Q: The target is a HesB-like selenoprotein from Clostridium: MSFMQVSDEAYEEFKSFLVNTNMQDFNLRITYLGRNCKEVTFNLDYGVKGDNDVSEQVKDITFIIDKEALEEFEGFTILSNNENKGQGLELKAVKVPESPCTVCPGC

The starting binder is a nanobody, numbered sequentially along its chain: EVQLVESGGGVVQPGGSLRLSCAASGFTFPPLFMYWYRQAAGIERELIASISSGGSTNYVDSVKGRFTISRDNSENTMYLQMNSLRAEDTGLYYCAAIAARGNGIQLDPDYWGQGTLVTVSS

This is the structural model for those sequences.
Amino acid sequence: MSFMQVSDEAYEEFKSFLVNTNMQDFNLRITYLGRNCKEVTFNLDYGVKGDNDVSEQVKDITFIIDKEALEEFEGFTILSNNENKGQGLELKAVKVPESPCTVCPGC
Amino acid sequence: EVQLVESGGGVVQPGGSLRLSCAASGFTFPPLFMYWYRQAAGIERELIASISSGGSTNYVDSVKGRFTISRDNSENTMYLQMNSLRAEDTGLYYCAAIAARGNGIQLDPDYWGQGTLVTVSS
């Protein structure tokens, strides 16, 4: 099952990031950390696939997420600096679920 | 506002030790990655150590076995224990961080301190 959207350009920039920060391996877990009413927060760290996970290999990089995260966020996109309109390399959720808060818009 | 403030720099003899601190404030969640960089005179700033929010560490070869990076997420502080210091370790030491923002992760360090000077001389 494919849940990572990574162009060749985005892959090259992401791989350079990993190498330039001296990452020791390329098995990476994206973890949901929590949310406020407006945004969700993720972590990126080394990981090992368990029974409640799905994984996808993009060339020499393996991404790991739990099945609940896949259902909730529908996957992740890595945007190169060019794809992100000059805003830098970024990893983003494909879908952000509606907030459980009932606070009115703009409050 | 987000701030990173380094401290603990000073003058020490070769073979000595120093412990640097980087106090982080203004973040909604603890930074995802924190880094120590150093810059010697006339040289580009270089990464020397990194630590993830989960405690995973990486070091460049020149400091392995001598330097230890650590962090205390409850105090939002990162440390660098520097042992067996050498003259070539002299430089300005910066902390840097990557933090979650929006609905994603910006993968370039966006936050930097002003640096703390370490001088190793006899």

A: Every structure and binding outcome here is computed rather than measured.

Q: If the binder acquires Gly54Asp, Ser56Leu and Gly102Tyr, which way does binding move?

A: Downward, the predictions say. In the starting binder's CDR2, Gly54 grazes target Asp45, while Ser56 hydrogen-bonds to it and rests against target Tyr46. In CDR3, Gly102 makes a backbone hydrogen bond to target Glu39. The mutant has no reliable pose, so no single substitution can be blamed.

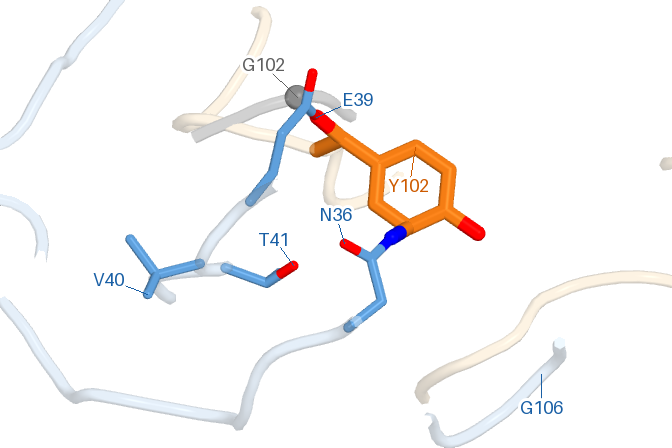
Gly102Tyr is shown with the old residue in gray, the new in orange, and target residues including Glu39, Val40 and Thr41 in blue. Throughout, dashed lines are the polar contacts of just the one model drawn; the text counts only contacts that most of the models share.

Q: How does a mutant with Thr57Tyr, Tyr59Asp and Ile105Trp compare with the start?

A: Its predicted affinity matches closely. Binder Ile105 lies against target Phe42, whereas tryptophan reaches target Phe14, Phe17, Leu44 and Leu91, and its backbone pairing shifts from Leu91 to Leu89. Binder positions 57 and 59 lose their respective contacts with target Gln24 and Asn22. These and other gains and losses may cancel.

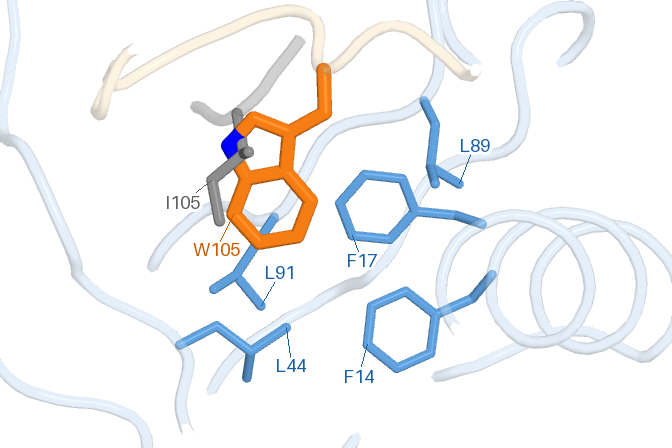
Ile105Trp is shown with target Phe14, Phe17, Leu44, Leu89 and Leu91, with the old binder laid onto the new pose.

Q: How would Gly54Met, Tyr59Gln and Ile105Thr change engagement with the target?

A: They weaken predicted engagement. Binder Tyr59 originally makes a backbone hydrogen bond to target Asn22, and Ile105 touches target Phe42. A smaller, more polar threonine may suit that hydrophobic site poorly, but the pose is uncertain and the three effects cannot be separated.

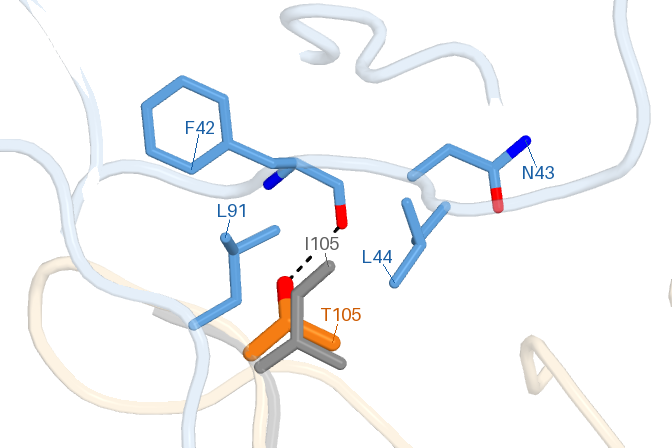
Ile105Thr is shown with target Phe42, Asn43, Leu44 and Leu91.

Q: Should I prioritize Asn103Phe when choosing which binders to make?

A: There is no particular reason to; predicted binding is about the same. In CDR3, phenylalanine gives up the hydrogen bonds to the backbone of target Val40 and Ala93 but still touches target Val40 and Val96. Nonpolar contact with those valines may compensate.

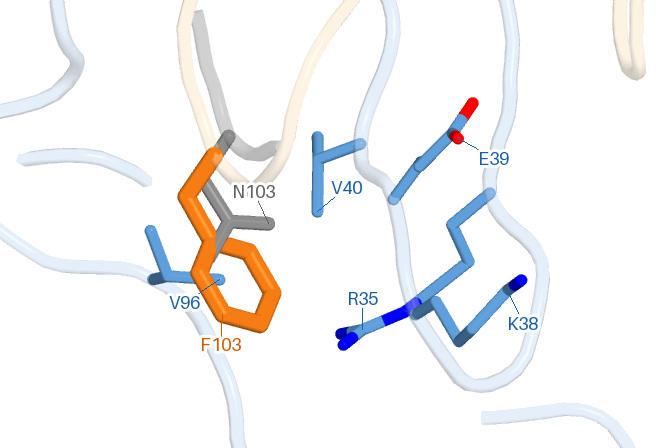
Asn103Phe is shown with target residues including Glu39, Val40 and Val96.

Q: Does Phe33Asn give the target a stronger partner?

A: No, a weaker one is predicted. Binder Phe33, in CDR1, sits against Leu44 on a target strand. The mutant cannot be placed confidently, but a small polar amide is probably a poor replacement for a ring covering a leucine.

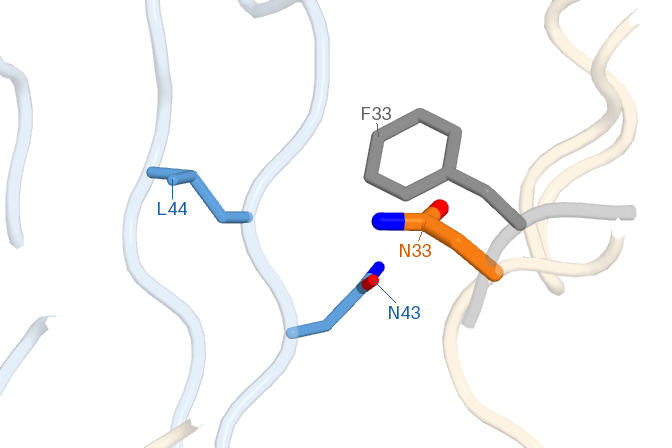
Phe33Asn is shown with target Asn43 and Leu44.

Q: Where does binding move with Tyr59Asp alone?

A: Probably nowhere; the prediction stays flat. This CDR2 residue bonds to target Asn22 through its backbone, which aspartate does too.

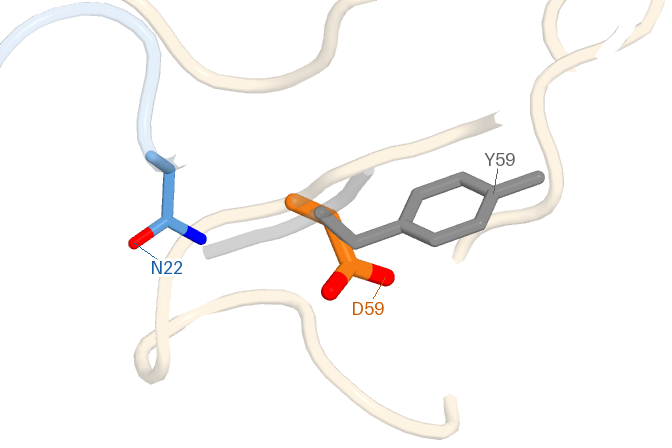
Tyr59Asp is shown with target Asn22.

Q: How does Ser56Asp compare with the best design so far?

A: It closely matches that design, still the start, in predicted affinity. Binder position 56 keeps touching target Tyr46, but its hydrogen bond to target Asp45 gives way to two neighboring negative charges. The contacts do not explain why this costs so little.

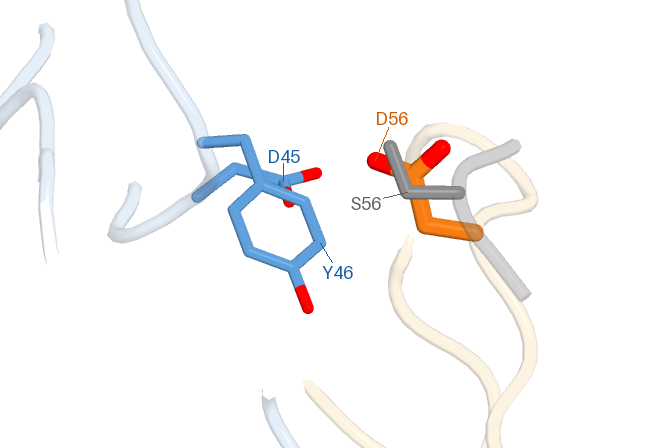
Ser56Asp is shown with target Asp45 and Tyr46.

Q: What do Asn58Asp, Ala100Leu and Gly102Ala do to engagement?

A: They are predicted to weaken it. Beforehand, binder Asn58 touches target Asn22 and hydrogen-bonds to target Tyr46, while binder Ala100 and Gly102 meet the target strand at Thr41 and Glu39. Added charge or bulk could interfere, but there is no dependable pose to tell which.

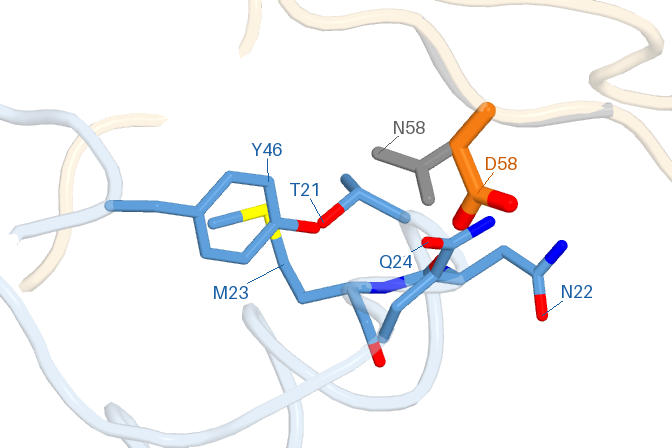
Asn58Asp is shown near target Asn22, Gln24 and Tyr46, with the mutant laid onto the earlier pose.

Q: Should I prioritize a mutant with Phe33Met, Ser52Glu and Ile98Phe?

A: No; predicted binding falls. The original binder residues contact target Leu44, Asp45 and Phe17, respectively. Glutamate might repel Asp45 where serine offers a hydrogen bond, but the new pose is unresolved, and either hydrophobic substitution could also matter.

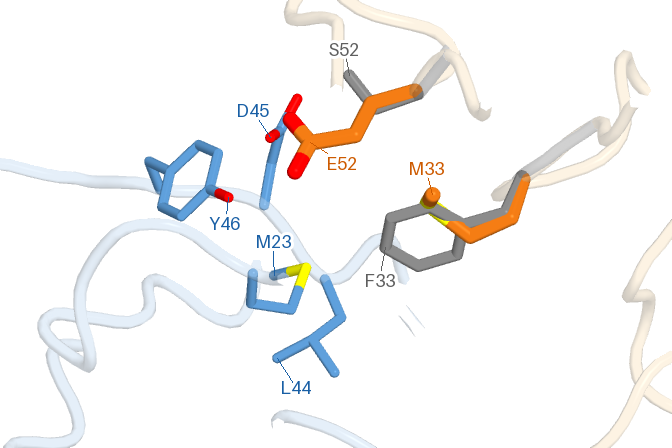
Ser52Glu and Phe33Met are shown near target Met23, Leu44, Asp45 and Tyr46, with the mutant laid onto the earlier pose.

Q: Does Asn58Lys make a stronger partner?

A: No, an equivalent one is predicted. Lysine in CDR2 loses the hydrogen bond to target Tyr46 but lies against both Tyr46 and target Asn22, so that bond appears dispensable.

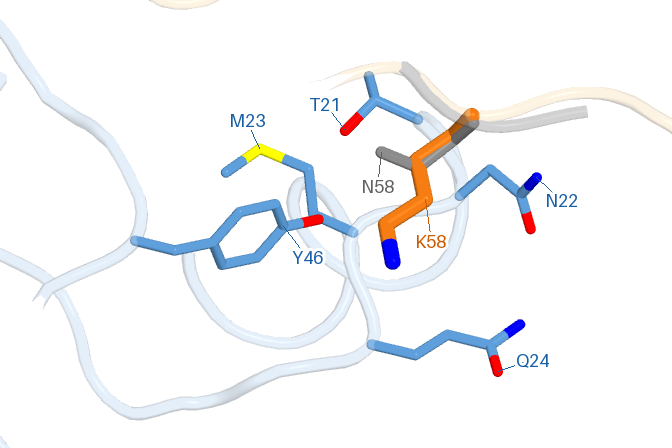
Asn58Lys is shown with target residues including Asn22 and Tyr46.

Q: If the binder acquires Asn103Arg, Gly104Glu and Ile105Lys, which way does binding go?

A: Sharply downward, by prediction. This CDR3 stretch originally pairs its backbone with target Leu91 and Ala93 and covers target Val40, Phe42 and Val96. Three charged side chains probably suit that largely nonpolar surface badly, though no trustworthy pose emerges.

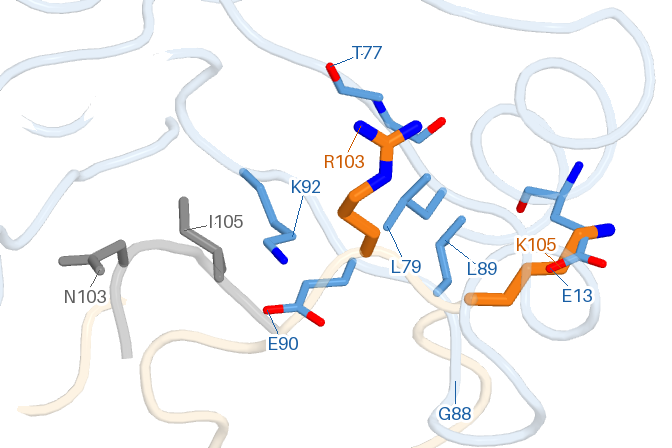
Asn103Arg and Ile105Lys are shown with target residues including Leu89, Glu90 and Lys92, with the mutant laid onto the earlier pose.

Q: How does Ile105Asn alone compare with the best design so far?

A: It falls short in predicted affinity. Isoleucine contacts target Phe42 and pairs with the backbone of target Leu91, while the mutant has no convincing placement. Since the tryptophan mutant holds level and those carrying threonine or lysine decline, binder position 105 seems to need a hydrophobic side chain.

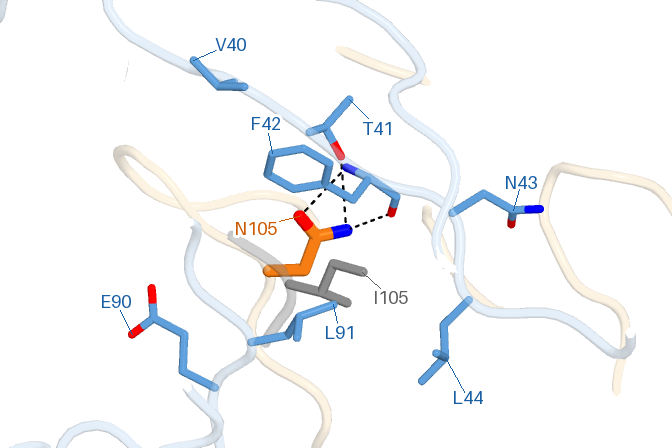
Ile105Asn is shown with target residues including Phe42, Leu44 and Leu91.

Q: How would Ser52Lys change engagement?

A: It leaves predicted engagement essentially unchanged. This CDR2 serine hydrogen-bonds to target Asp45, whereas lysine rests against target Met23 and Asp45. A flexible, positive side chain beside the acid may make up for the lost bond.

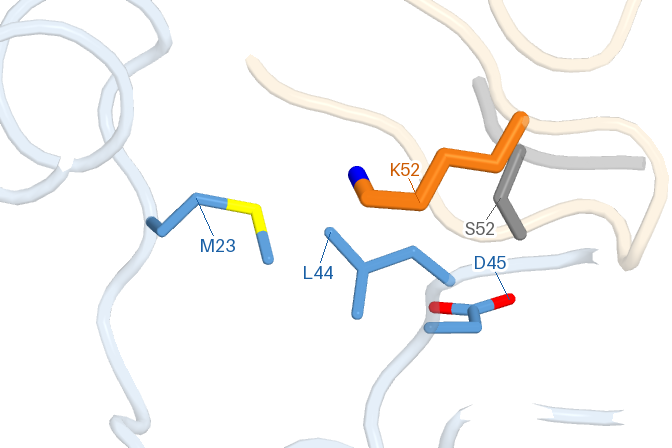
Ser52Lys is shown with target Met23, Leu44 and Asp45.

Q: Does Asn58Thr deserve priority?

A: Yes; predicted binding rises, making this the best design so far. Asparagine touches target Asn22 and bonds to target Tyr46, while threonine hydrogen-bonds to Asn22 and touches Gln24 in the same target loop. Its short, branched side chain may fit that loop better. Contacts shift elsewhere too: binder Phe33 gains target Met23, for example, while binder Ser56 loses its bond to target Asp45.

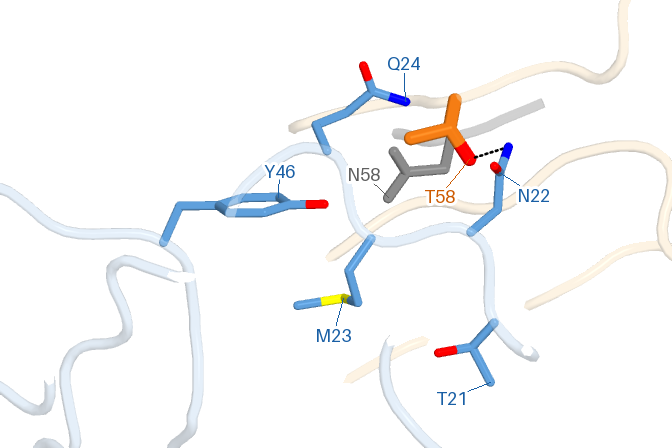
Asn58Thr is shown with target residues including Asn22, Gln24 and Tyr46.

Q: With Thr58 kept, do Phe33Trp, Gln106Arg and Asp108Glu make a stronger partner?

A: Yes, a stronger one is predicted, and all three carry forward. Binder Phe33 touches target Met23 and Leu44. Tryptophan keeps Met23, adds target Asp45 and Tyr46, and hydrogen-bonds to the Leu44 backbone, which a phenylalanine ring cannot do. In CDR3, Arg106 retains the bond to target Gln87's backbone, while Glu108 loses one to target Leu89's. Tryptophan is a plausible contributor, but no mutant isolates it.

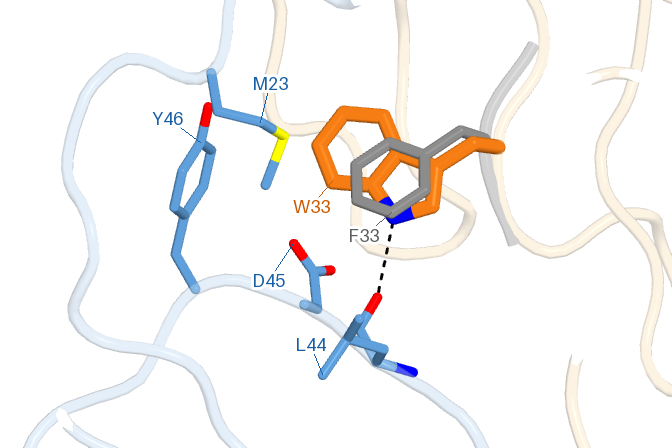
Phe33Trp is shown with target Met23, Leu44, Asp45 and Tyr46.

Q: If that design acquires Ser53Leu, where does binding move?

A: Upward, the predictions say, so Leu53 joins the best design so far. In CDR2, serine only brushes target Asn43, and leucine brushes target Leu33 and Asn43. Such light contacts do not explain the gain.

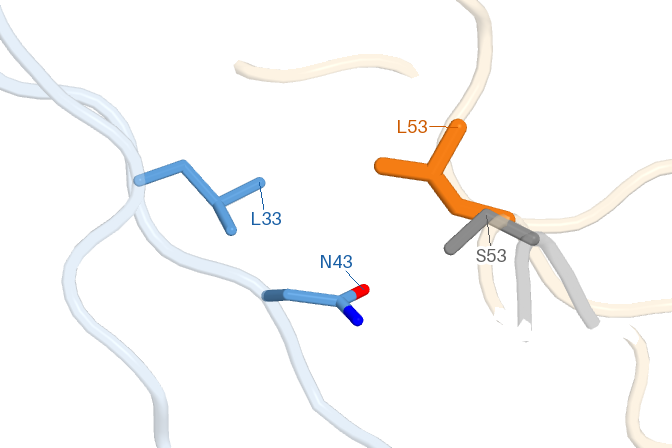
Ser53Leu is shown with target Leu33 and Asn43.

Q: How does a mutant adding Leu32Ile, Trp33Gly and Ala100Pro compare?

A: It falls far short in predicted affinity. Binder position 32 keeps its faint contacts, and Pro100 sits more firmly against target Thr41. Gly33, however, loses tryptophan's contacts with target Met23, Leu44, Asp45 and Tyr46. The missing ring is a likely cause, consistent with Phe33Asn, although the other substitutions may contribute.

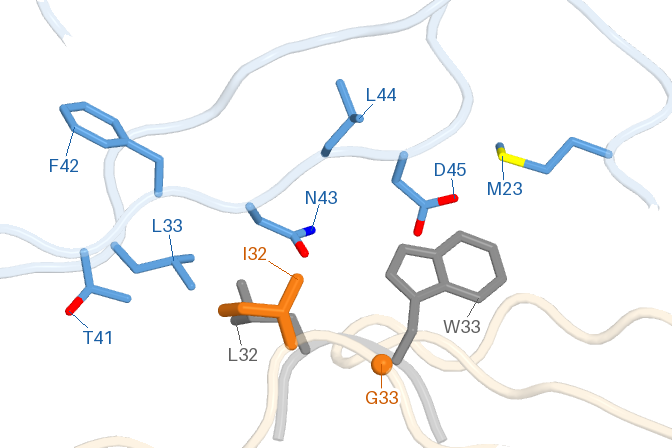
Trp33Gly and Leu32Ile are shown with target residues including Met23, Asn43, Leu44 and Asp45.

Q: How would Ser52His change engagement for the best design so far?

A: It greatly weakens predicted engagement. Histidine hydrogen-bonds to target Asn43 and the Leu44 backbone and touches target Asp45. However, Asp45 loses its hydrogen bonds from binder positions 52 and 56 and its contact with binder Trp33. Size alone is an unlikely explanation, since lysine is tolerated in the starting design. A rigid ring may instead fit poorly beside Trp33.

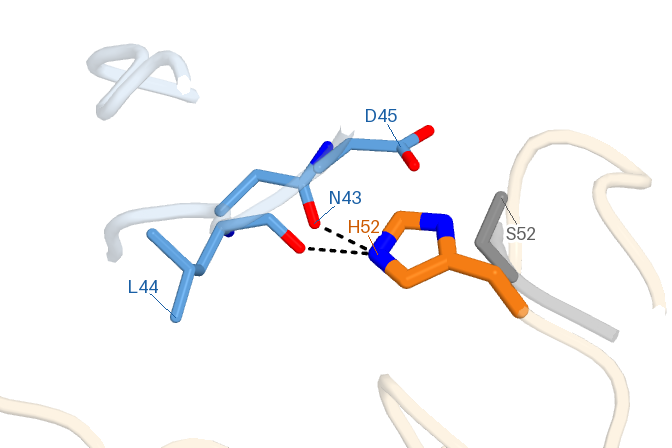
Ser52His is shown with target Asn43, Leu44 and Asp45.

Q: Which design is best overall?

A: The one carrying Phe33Trp, Ser53Leu, Asn58Thr, Gln106Arg and Asp108Glu. It has a confidently modelled interface and is predicted to bind far better than the start.

Its sequence is: EVQLVESGGGVVQPGGSLRLSCAASGFTFPPLWMYWYRQAAGIERELIASISLGGSTTYVDSVKGRFTISRDNSENTMYLQMNSLRAEDTGLYYCAAIAARGNGIRLEPDYWGQGTLVTVSS

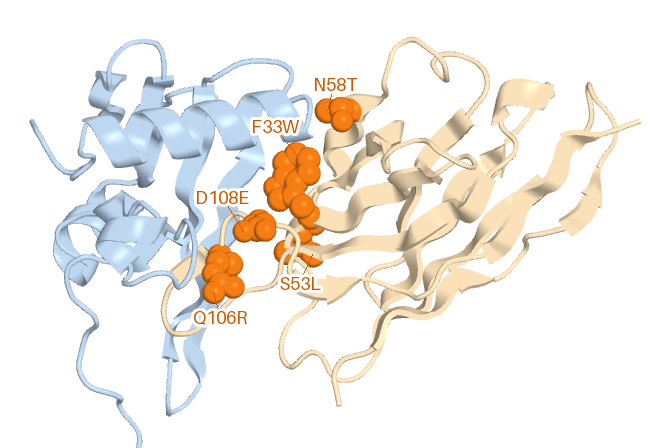
The final complex is shown with the target in pale blue, the binder in pale orange, and side chains that differ from the start as orange spheres.

Q: What does this target want from a binder?

A: The predictions favor a CDR3 that pairs its backbone with target Leu89, Leu91 and Ala93 while covering the nearby hydrophobic surface. Binder position 105 needs a sizable nonpolar side chain against target Phe42, Leu44 and Leu91. Binder Ile98 and Leu107 meet the target helix at Phe17, though neither is varied alone.

Around target Leu44, Asp45 and Tyr46, they favor a large aromatic at binder position 33, tryptophan in the best design, with Ser52 and Ser56 bonding to Asp45. They also prefer threonine at binder position 58 and leucine at 53, while positions 56, 59 and 103 each tolerate a quite different residue.

They argue against small or polar residues at binder positions 33 and 105, a run of charges across 103 to 105, and histidine at 52 alongside Trp33.